Client: The target is an N-acetyltransferase domain-containing protein from an unclassified Marinomonas.

Target sequence: MKSLFYTRTASTQDVLKILAFEQENKDWFLNYLPSSYLDKLDQGFIRQQIENQRDHKYYLVYSNSGVLIGRFNLYFIEEHRKVVEVVYRMDQAWIGKGIASYILKRLVAYWASSGIEEIYATTLKSNLASNKLLLKTGFKVTKRPSKPILIGDVNQETCEYVWSIEG

Starting nanobody, numbered sequentially: QVQLVESGGGLVQAGGSLRLSCTASGYTVGDYRNAWYRQAPGKERELVAAISFAGTTSYADSVKGRFTISRDNTKNTVSLQMDSLKPEDTAVYYCNAKDYSRFLPDDDEFWGQGTQVTVSS

Predicted complex (target, then binder):
Amino acid sequence: MKSLFYTRTASTQDVLKILAFEQENKDWFLNYLPSSYLDKLDQGFIRQQIENQRDHKYYLVYSNSGVLIGRFNLYFIEEHRKVVEVVYRMDQAWIGKGIASYILKRLVAYWASSGIEEIYATTLKSNLASNKLLLKTGFKVTKRPSKPILIGDVNQETCEYVWSIEG
Amino acid sequence: QVQLVESGGGLVQAGGSLRLSCTASGYTVGDYRNAWYRQAPGKERELVAAISFAGTTSYADSVKGRFTISRDNTKNTVSLQMDSLKPEDTAVYYCNAKDYSRFLPDDDEFWGQGTQVTVSS
């Protein structure tokens, strides 16, 4: 598995591949994300976010054949840069193959080695694959009250997870 | 109604100590990332110390080893113990609470009114 995929930080040469990834998977992602998040992902917005990475860092997962198959976006919650949130998604055709688990485990180790001490992630309670992925990679459900999110016309419950360097 | 009330500021000689306290009402401090910021005259507001939802603390380099942030969920307070104070620590100190998530559309953020700390040489 380790030689089948590679990760790298996003640069401006990735803009068109990211746009295509988002456009090709939009209907799939609308099951899990508000349309307002997806509608703003045009070429100009993506380029701006890559060019201005002060409060975030985008990690991309490519197959060995150069197909973009996943995004793992890191957002710094505070200026001391020890606490982050990760927002991630995979191409629909690559789900259920253990790839996301393998990649996330490696990214968490890398981020921890870079000084990150806590990583938060939020997913829909109904997204069983995402909940299983987070548990499998060492995240724990937080005890904070969850907040619902509107997906289409339906308020869906969320589940928040935390990974901590100390356990 | 959300309120954050700071206390414990004042005048102190260099080398002395102060303990700032921020008491919250209308929310539970343990559900938020809590922080102390400061702003000296003519300077931008800077993050001094933070404590995450899960309890991870962080500090500005200028205060490491001298300041300690803590949270008491029973009293619903966030505190900043400030030891070995220097004239450079003179500023208005603000407590802050923030519920941040890029996945969720709404973030809460609350600020106290500020308390003056003056360190004389």

Consultant: All structures and outcomes here are computed by a prediction model, not measured.

Client: What does asparagine do in place of the binder's Ser58? This CDR2 serine hydrogen-bonds to target His80 and rests against Lys82.

Consultant: The mutant is far inferior by the score. Asparagine bonds to target Glu78 and Lys82 instead, and the backbone bond to His80 passes from binder Leu47 to Tyr59. That rearrangement may be the cost.

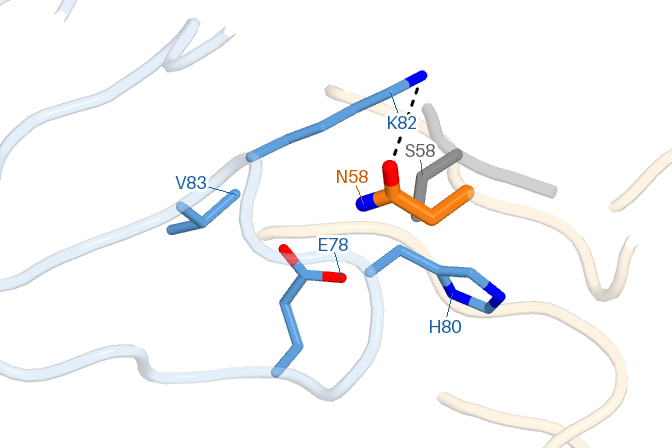
Asparagine in place of Ser58 near target Glu78, His80 and Lys82, with old side chains gray, new ones orange and target residues blue. Here and below, any dashes link polar atoms that lie close in one sampled model; the text counts only contacts that most of the models share.

Client: And glutamine in place of CDR2's Thr56, which touches target Glu117 and bonds to Glu118 through side chain and backbone?

Consultant: It is computed to be strongly unfavorable. No reliable binding arrangement emerges, so I can only suspect that Glu118 suits a short hydroxyl side chain.

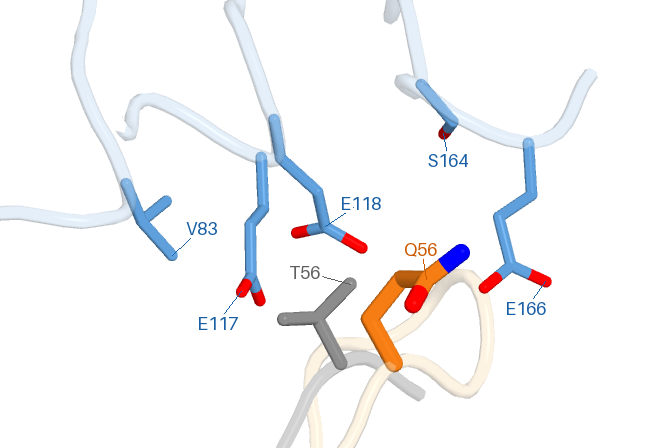
Glutamine in place of Thr56, near target Glu117 and Glu118.

Client: Take tyrosine in place of Phe53 with glycine in place of Pro105. In CDR2, Phe53 lies against target Tyr120 and Arg144; in CDR3, Pro105 touches Ile149.

Consultant: This mutant is superior by the score and becomes the reference. Tyrosine keeps both partners and adds target Thr142. Glycine makes no lasting contact, but binder Phe103 gains a backbone bond to Glu85, and Leu104 reaches Thr122. The extra hydroxyl or a more flexible loop could be responsible.

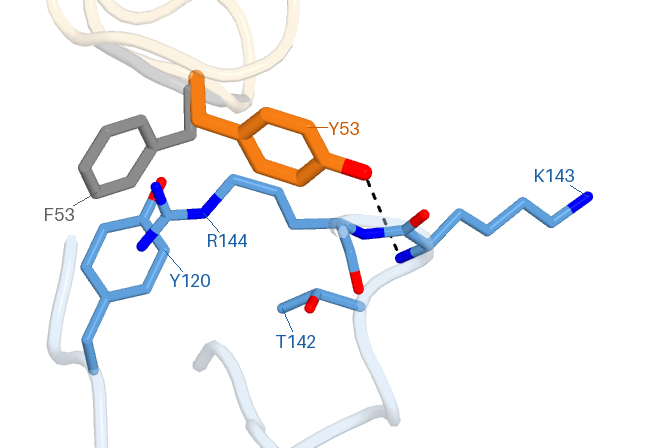
Tyrosine in place of Phe53, near target Tyr120, Thr142 and Arg144.

Client: What about valine in place of CDR1's Asp31, whose backbone bonds to target Arg144, plus threonine in place of Ser52, which bonds to Glu118?

Consultant: By the score, the pair is far inferior. Threonine retains Glu118, but valine only grazes Arg144, and binder Leu47 loses its bond to His80. Those lost bonds may matter, though neither replacement can be singled out.

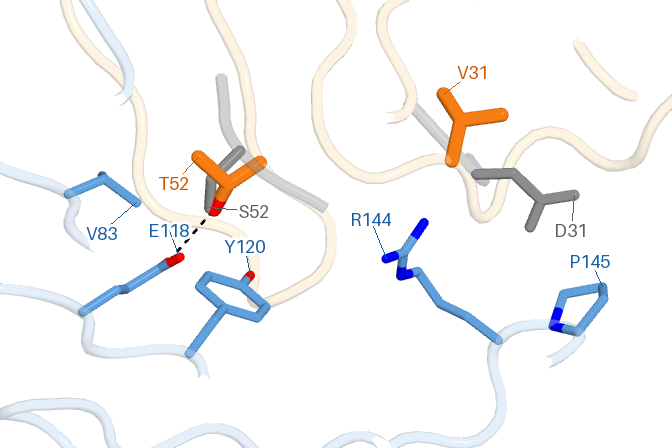
Threonine in place of Ser52 and valine in place of Asp31, near target Glu118 and Arg144.

Client: How does asparagine in place of Ser58 fare on this reference, where serine still meets target His80 and Lys82?

Consultant: It is computed to be about neutral, so serine stays. This time asparagine keeps the His80 bond, as does binder Leu47, suggesting that this network matters more than which residue supplies it.

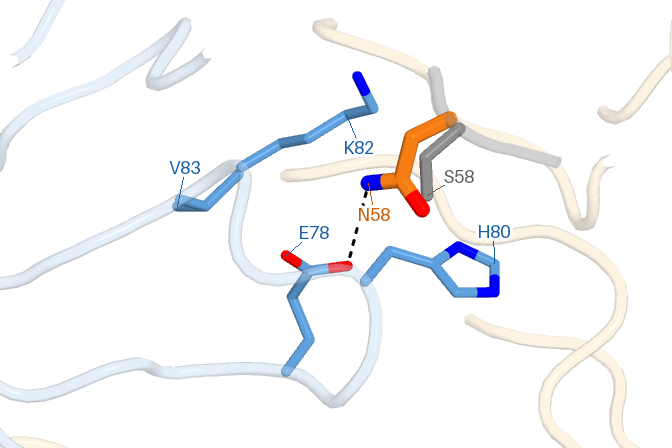
Asparagine in place of Ser58, near target His80 and Lys82.

Client: Consider lysine in place of Tyr59, which skims target His80, and glycine in place of CDR3's Leu104, which nestles against Thr122, Lys147 and Ile149.

Consultant: Together they are computed to be very unfavorable. Lysine remains peripheral, glycine holds nothing, and binder Ser101 and Arg102 lose their bonds to target Glu85. Leucine plausibly braces the loop, although this pair cannot prove it.

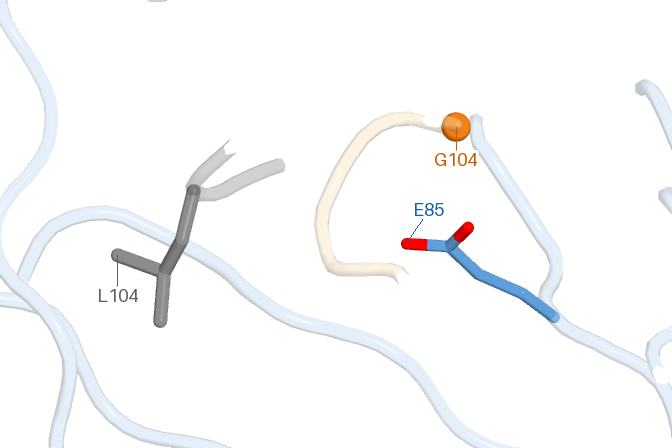
Glycine in place of Leu104, with target Glu85 and the old binder overlaid on the new pose.

Client: What of phenylalanine in place of Ala54 and serine in place of Arg102? Their backbones bond to target Tyr120 and Glu85 respectively, and the arginine touches Tyr75 and Val87.

Consultant: The score puts this mutant far below the reference. The model finds no convincing placement, leaving the cause unresolved between the two replacements.

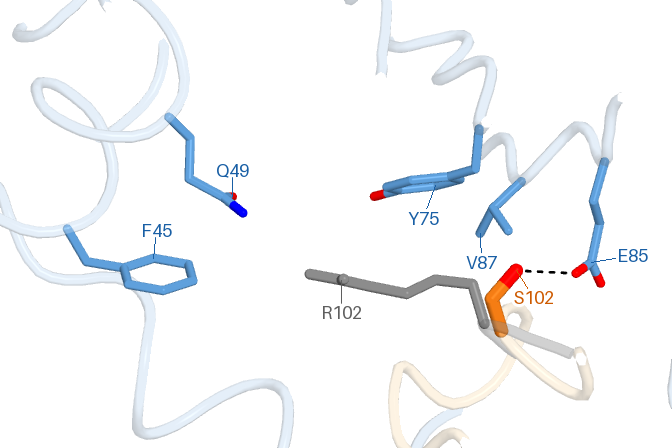
Serine in place of Arg102, near target Tyr75, Glu85 and Val87.

Client: Suppose we have glutamate in place of Tyr53, whose ring meets target Tyr120, Thr142 and Arg144.

Consultant: That is far inferior by the score. Glutamate forms a salt bridge with Arg144 but abandons Tyr120 and Thr142. Apparently the charge pair cannot repay the lost packing.

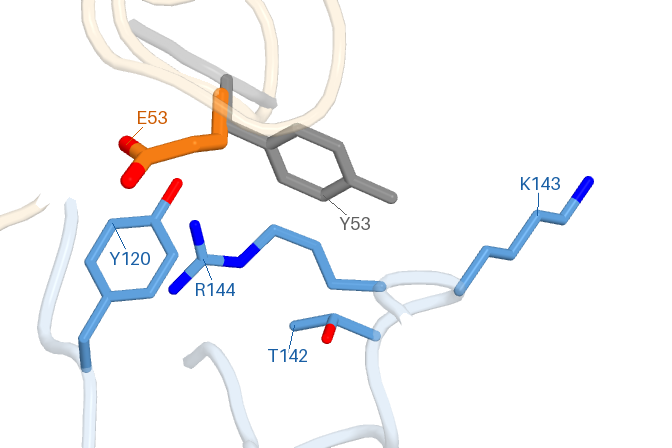
Glutamate in place of Tyr53, near target Tyr120, Thr142 and Arg144.

Client: And lysine in place of Tyr53, among those same target residues?

Consultant: The score is essentially unchanged, and tyrosine stays. Lysine's long chain keeps the Tyr120 contact, and a salt bridge to target Glu160 may offset the like charge of Arg144. Covering Tyr120 seems to be what the tolerated residues share.

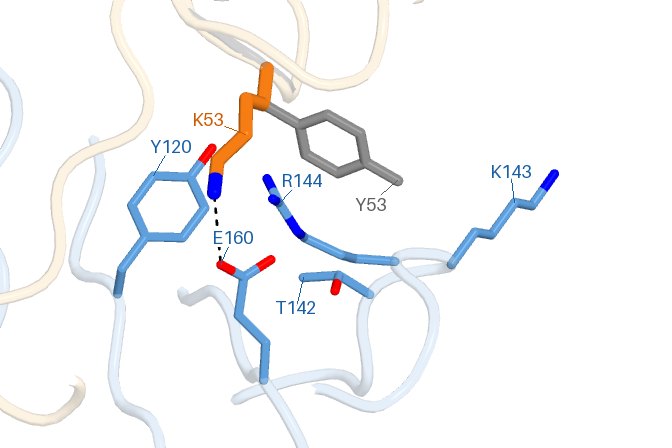
Lysine in place of Tyr53, near target Tyr120, Arg144 and Glu160.

Client: What happens with glycine in place of Ser52, the CDR2 residue bonded to target Glu118?

Consultant: It is computed to be unfavorable. Glycine hardly reaches Glu118, and binder Arg33 switches its salt bridge from Glu79 to Glu78. Losing the hydroxyl probably loosens CDR2.

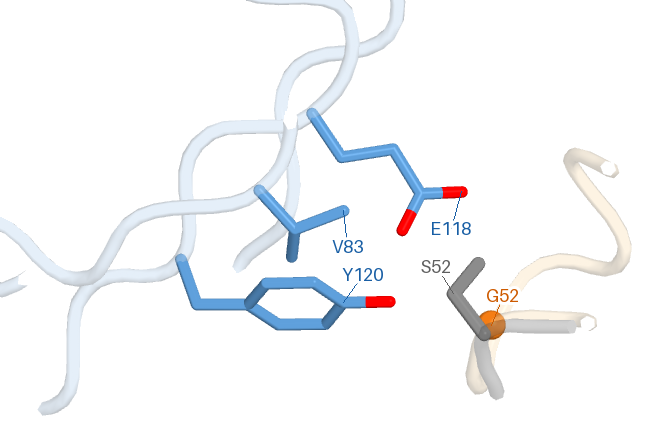
Glycine in place of Ser52, near target Glu118 and Tyr120.

Client: How about leucine in place of CDR3's Lys98, which brushes target Ile77, with serine in place of Leu104, which lies on Thr122, Lys147 and Ile149?

Consultant: The mutant is much inferior by the score. Neither new residue keeps a stable contact, the binder shifts, and its Ser101 loses target Glu85. This fits a bracing role for Leu104, though the other replacement may contribute.

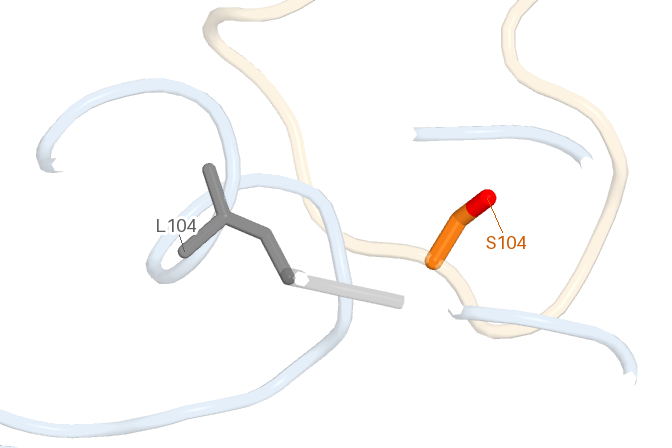
Serine in place of Leu104, with the old binder overlaid on the new pose and no target residue near enough to draw.

Client: What about alanine in place of Arg102, which touches target Tyr75 and Val87 and bonds through its backbone to Glu85?

Consultant: It is computed to be favorable and joins Tyr53 and Gly105 in the reference. Alanine keeps Tyr75 and the backbone bond, so the long charged side chain appears dispensable. No new contact explains the gain.

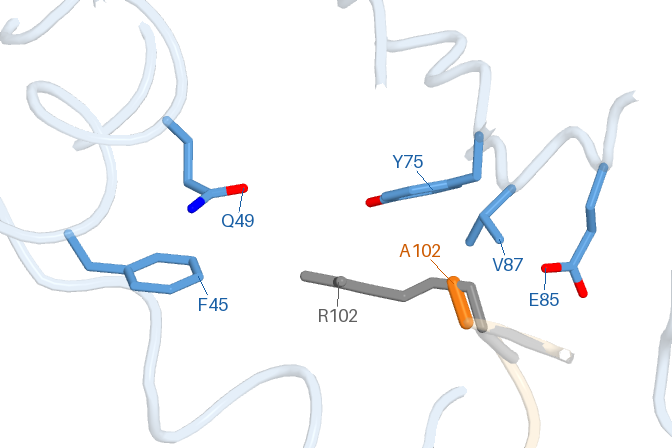
Alanine in place of Arg102, near target Tyr75, Glu85 and Val87.

Client: Take aspartate in place of Tyr59, on the fringe of target His80, and phenylalanine in place of Leu104, against Thr122, Lys147 and Ile149.

Consultant: By the score, this is inferior. Aspartate stays marginal, while phenylalanine keeps leucine's partners and adds target Thr158. However, binder Phe103 loses Val87 and Arg33 loses Glu79. The ring may crowd its neighbor, or the added charge may be at fault.

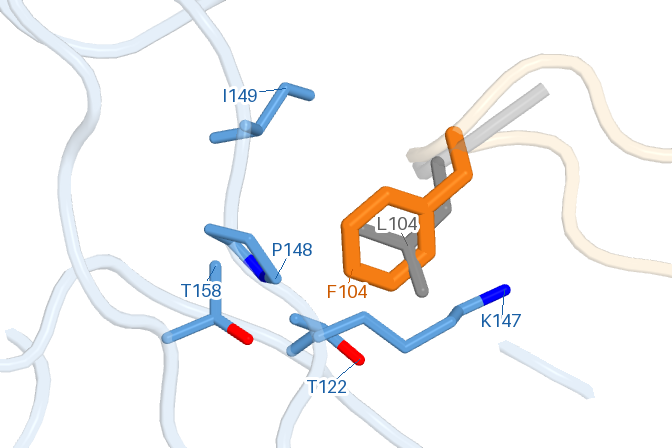
Phenylalanine in place of Leu104, near target Thr122, Lys147, Ile149 and Thr158.

Client: And tyrosine in place of CDR3's Asp106, which forms a salt bridge with target Lys147?

Consultant: It is computed to make little difference, so aspartate remains. Tyrosine hydrogen-bonds to Lys147 and leans against it, apparently an even trade.

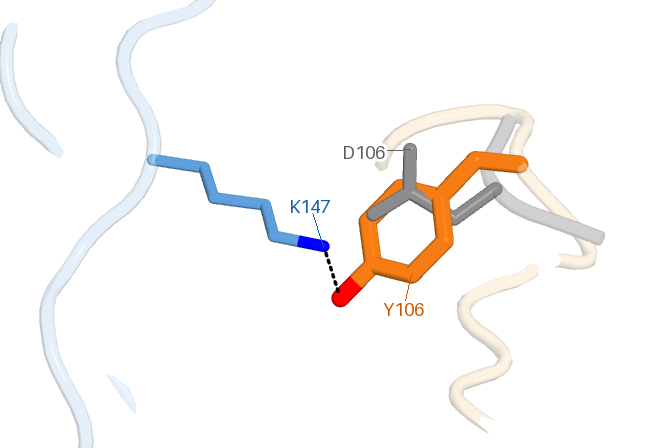
Tyrosine in place of Asp106, beside target Lys147.

Client: What does aspartate alone do in place of Leu104, amid target Thr122, Lys147 and Ile149?

Consultant: The replacement is computed to be strongly unfavorable. Aspartate leaves that patch and merely grazes target Ser36, while binder Ser101 loses Glu85 and Asp106 loses Lys147. Despite the nearby lysine, this site seems to need a hydrophobic anchor.

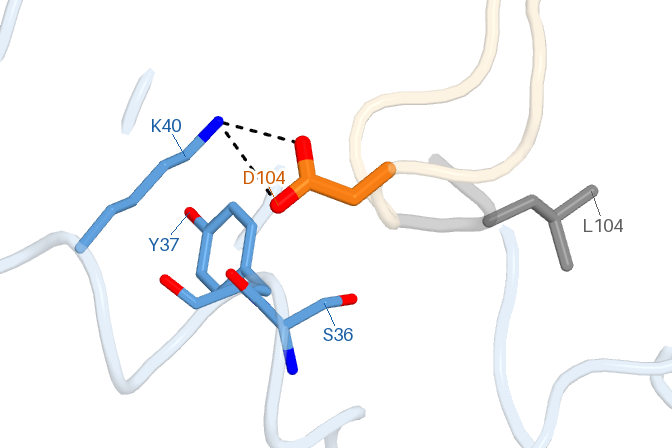
Aspartate in place of Leu104, near target Ser36, Tyr37 and Lys40, with the old binder overlaid on the new pose.

Client: Consider tyrosine in place of Asp31 and leucine in place of Ala54, whose backbones bond to target Arg144 and Tyr120 respectively.

Consultant: The pair is about level by the score and is not kept. Tyrosine preserves its bond and adds packing on Arg144 and Pro145; leucine trades its bond for contact with Glu118 and Val162. Binder Arg33 and Asp99 each lose a salt bridge, so gains and losses may cancel.

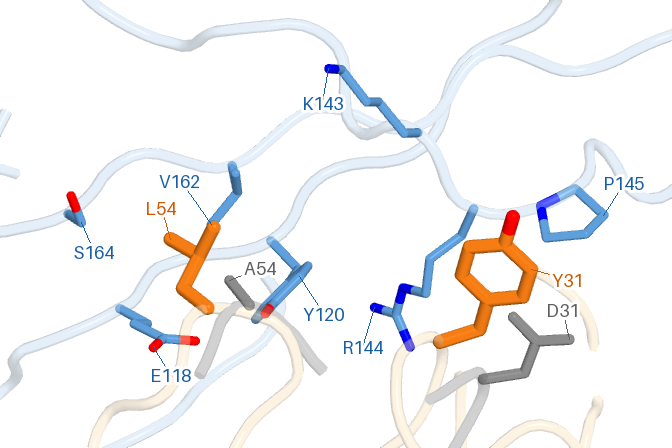
Leucine in place of Ala54 and tyrosine in place of Asp31, near target Glu118, Val162, Arg144 and Pro145.

Client: How does phenylalanine fare in place of CDR3's Tyr100, which rests on target Tyr75?

Consultant: It is computed to be neutral, and the reference stands. The ring still meets Tyr75, so the hydroxyl probably adds little.

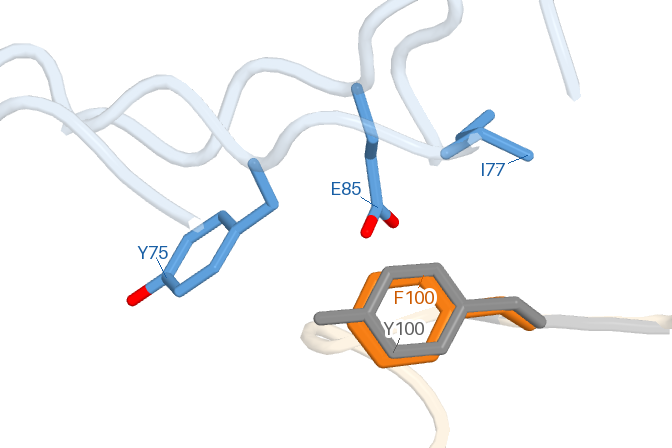
Phenylalanine in place of Tyr100, near target Tyr75 and Ile77.

Client: And isoleucine in place of Phe103, which contacts target Leu33, Val87, Thr122 and Ile149, with a backbone bond to Glu85?

Consultant: That mutant is inferior by the score. Isoleucine reaches only Pro34 and Val87, the bond disappears, and binder Leu104 loses Thr122. A broad ring likely spans this pocket better than a short branched chain.

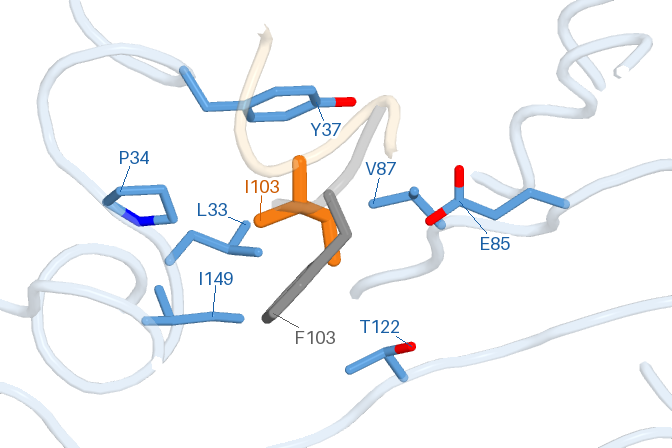
Isoleucine in place of Phe103, near target Leu33, Pro34, Val87 and Ile149.

Client: Which design comes out best?

Consultant: The one carrying Tyr53, Ala102 and Gly105. It is far superior to the start by the score, with a confidently predicted interface.

Final sequence: QVQLVESGGGLVQAGGSLRLSCTASGYTVGDYRNAWYRQAPGKERELVAAISYAGTTSYADSVKGRFTISRDNTKNTVSLQMDSLKPEDTAVYYCNAKDYSAFLGDDDEFWGQGTQVTVSS

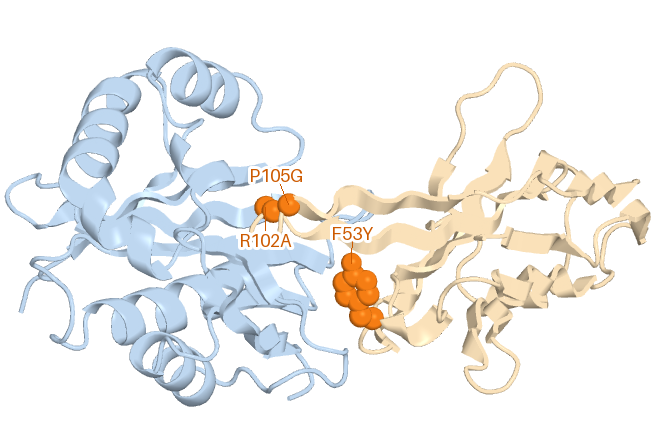
The whole final complex, with the target pale blue, the binder pale orange and side chains differing from the start as orange spheres.

Client: What does this target want from a binder?

Consultant: The predictions favor a hydrophobic CDR3 anchor: Phe103 across target Leu33, Val87, Thr122 and Ile149, with Leu104 beside it. Around that, they favor bonds from Ser101 and the loop backbone to target Glu85, alanine over arginine at 102, and a ring at 100.

In CDR2, they favor the small hydroxyl residues Ser52 and Thr56 at target Glu118, a side chain at 53 that covers Tyr120, and Ser58 bonded to His80. Binder Arg33, Tyr37 and Leu47 hold the target's Glu79 and His80, while Asp99 and Asp106 pair with its basic Arg144 and Lys147 patch.

They argue against small or charged residues at 104, isoleucine at 103, glycine at 52, glutamine at 56 and glutamate at 53, where a new salt bridge comes at the expense of packing.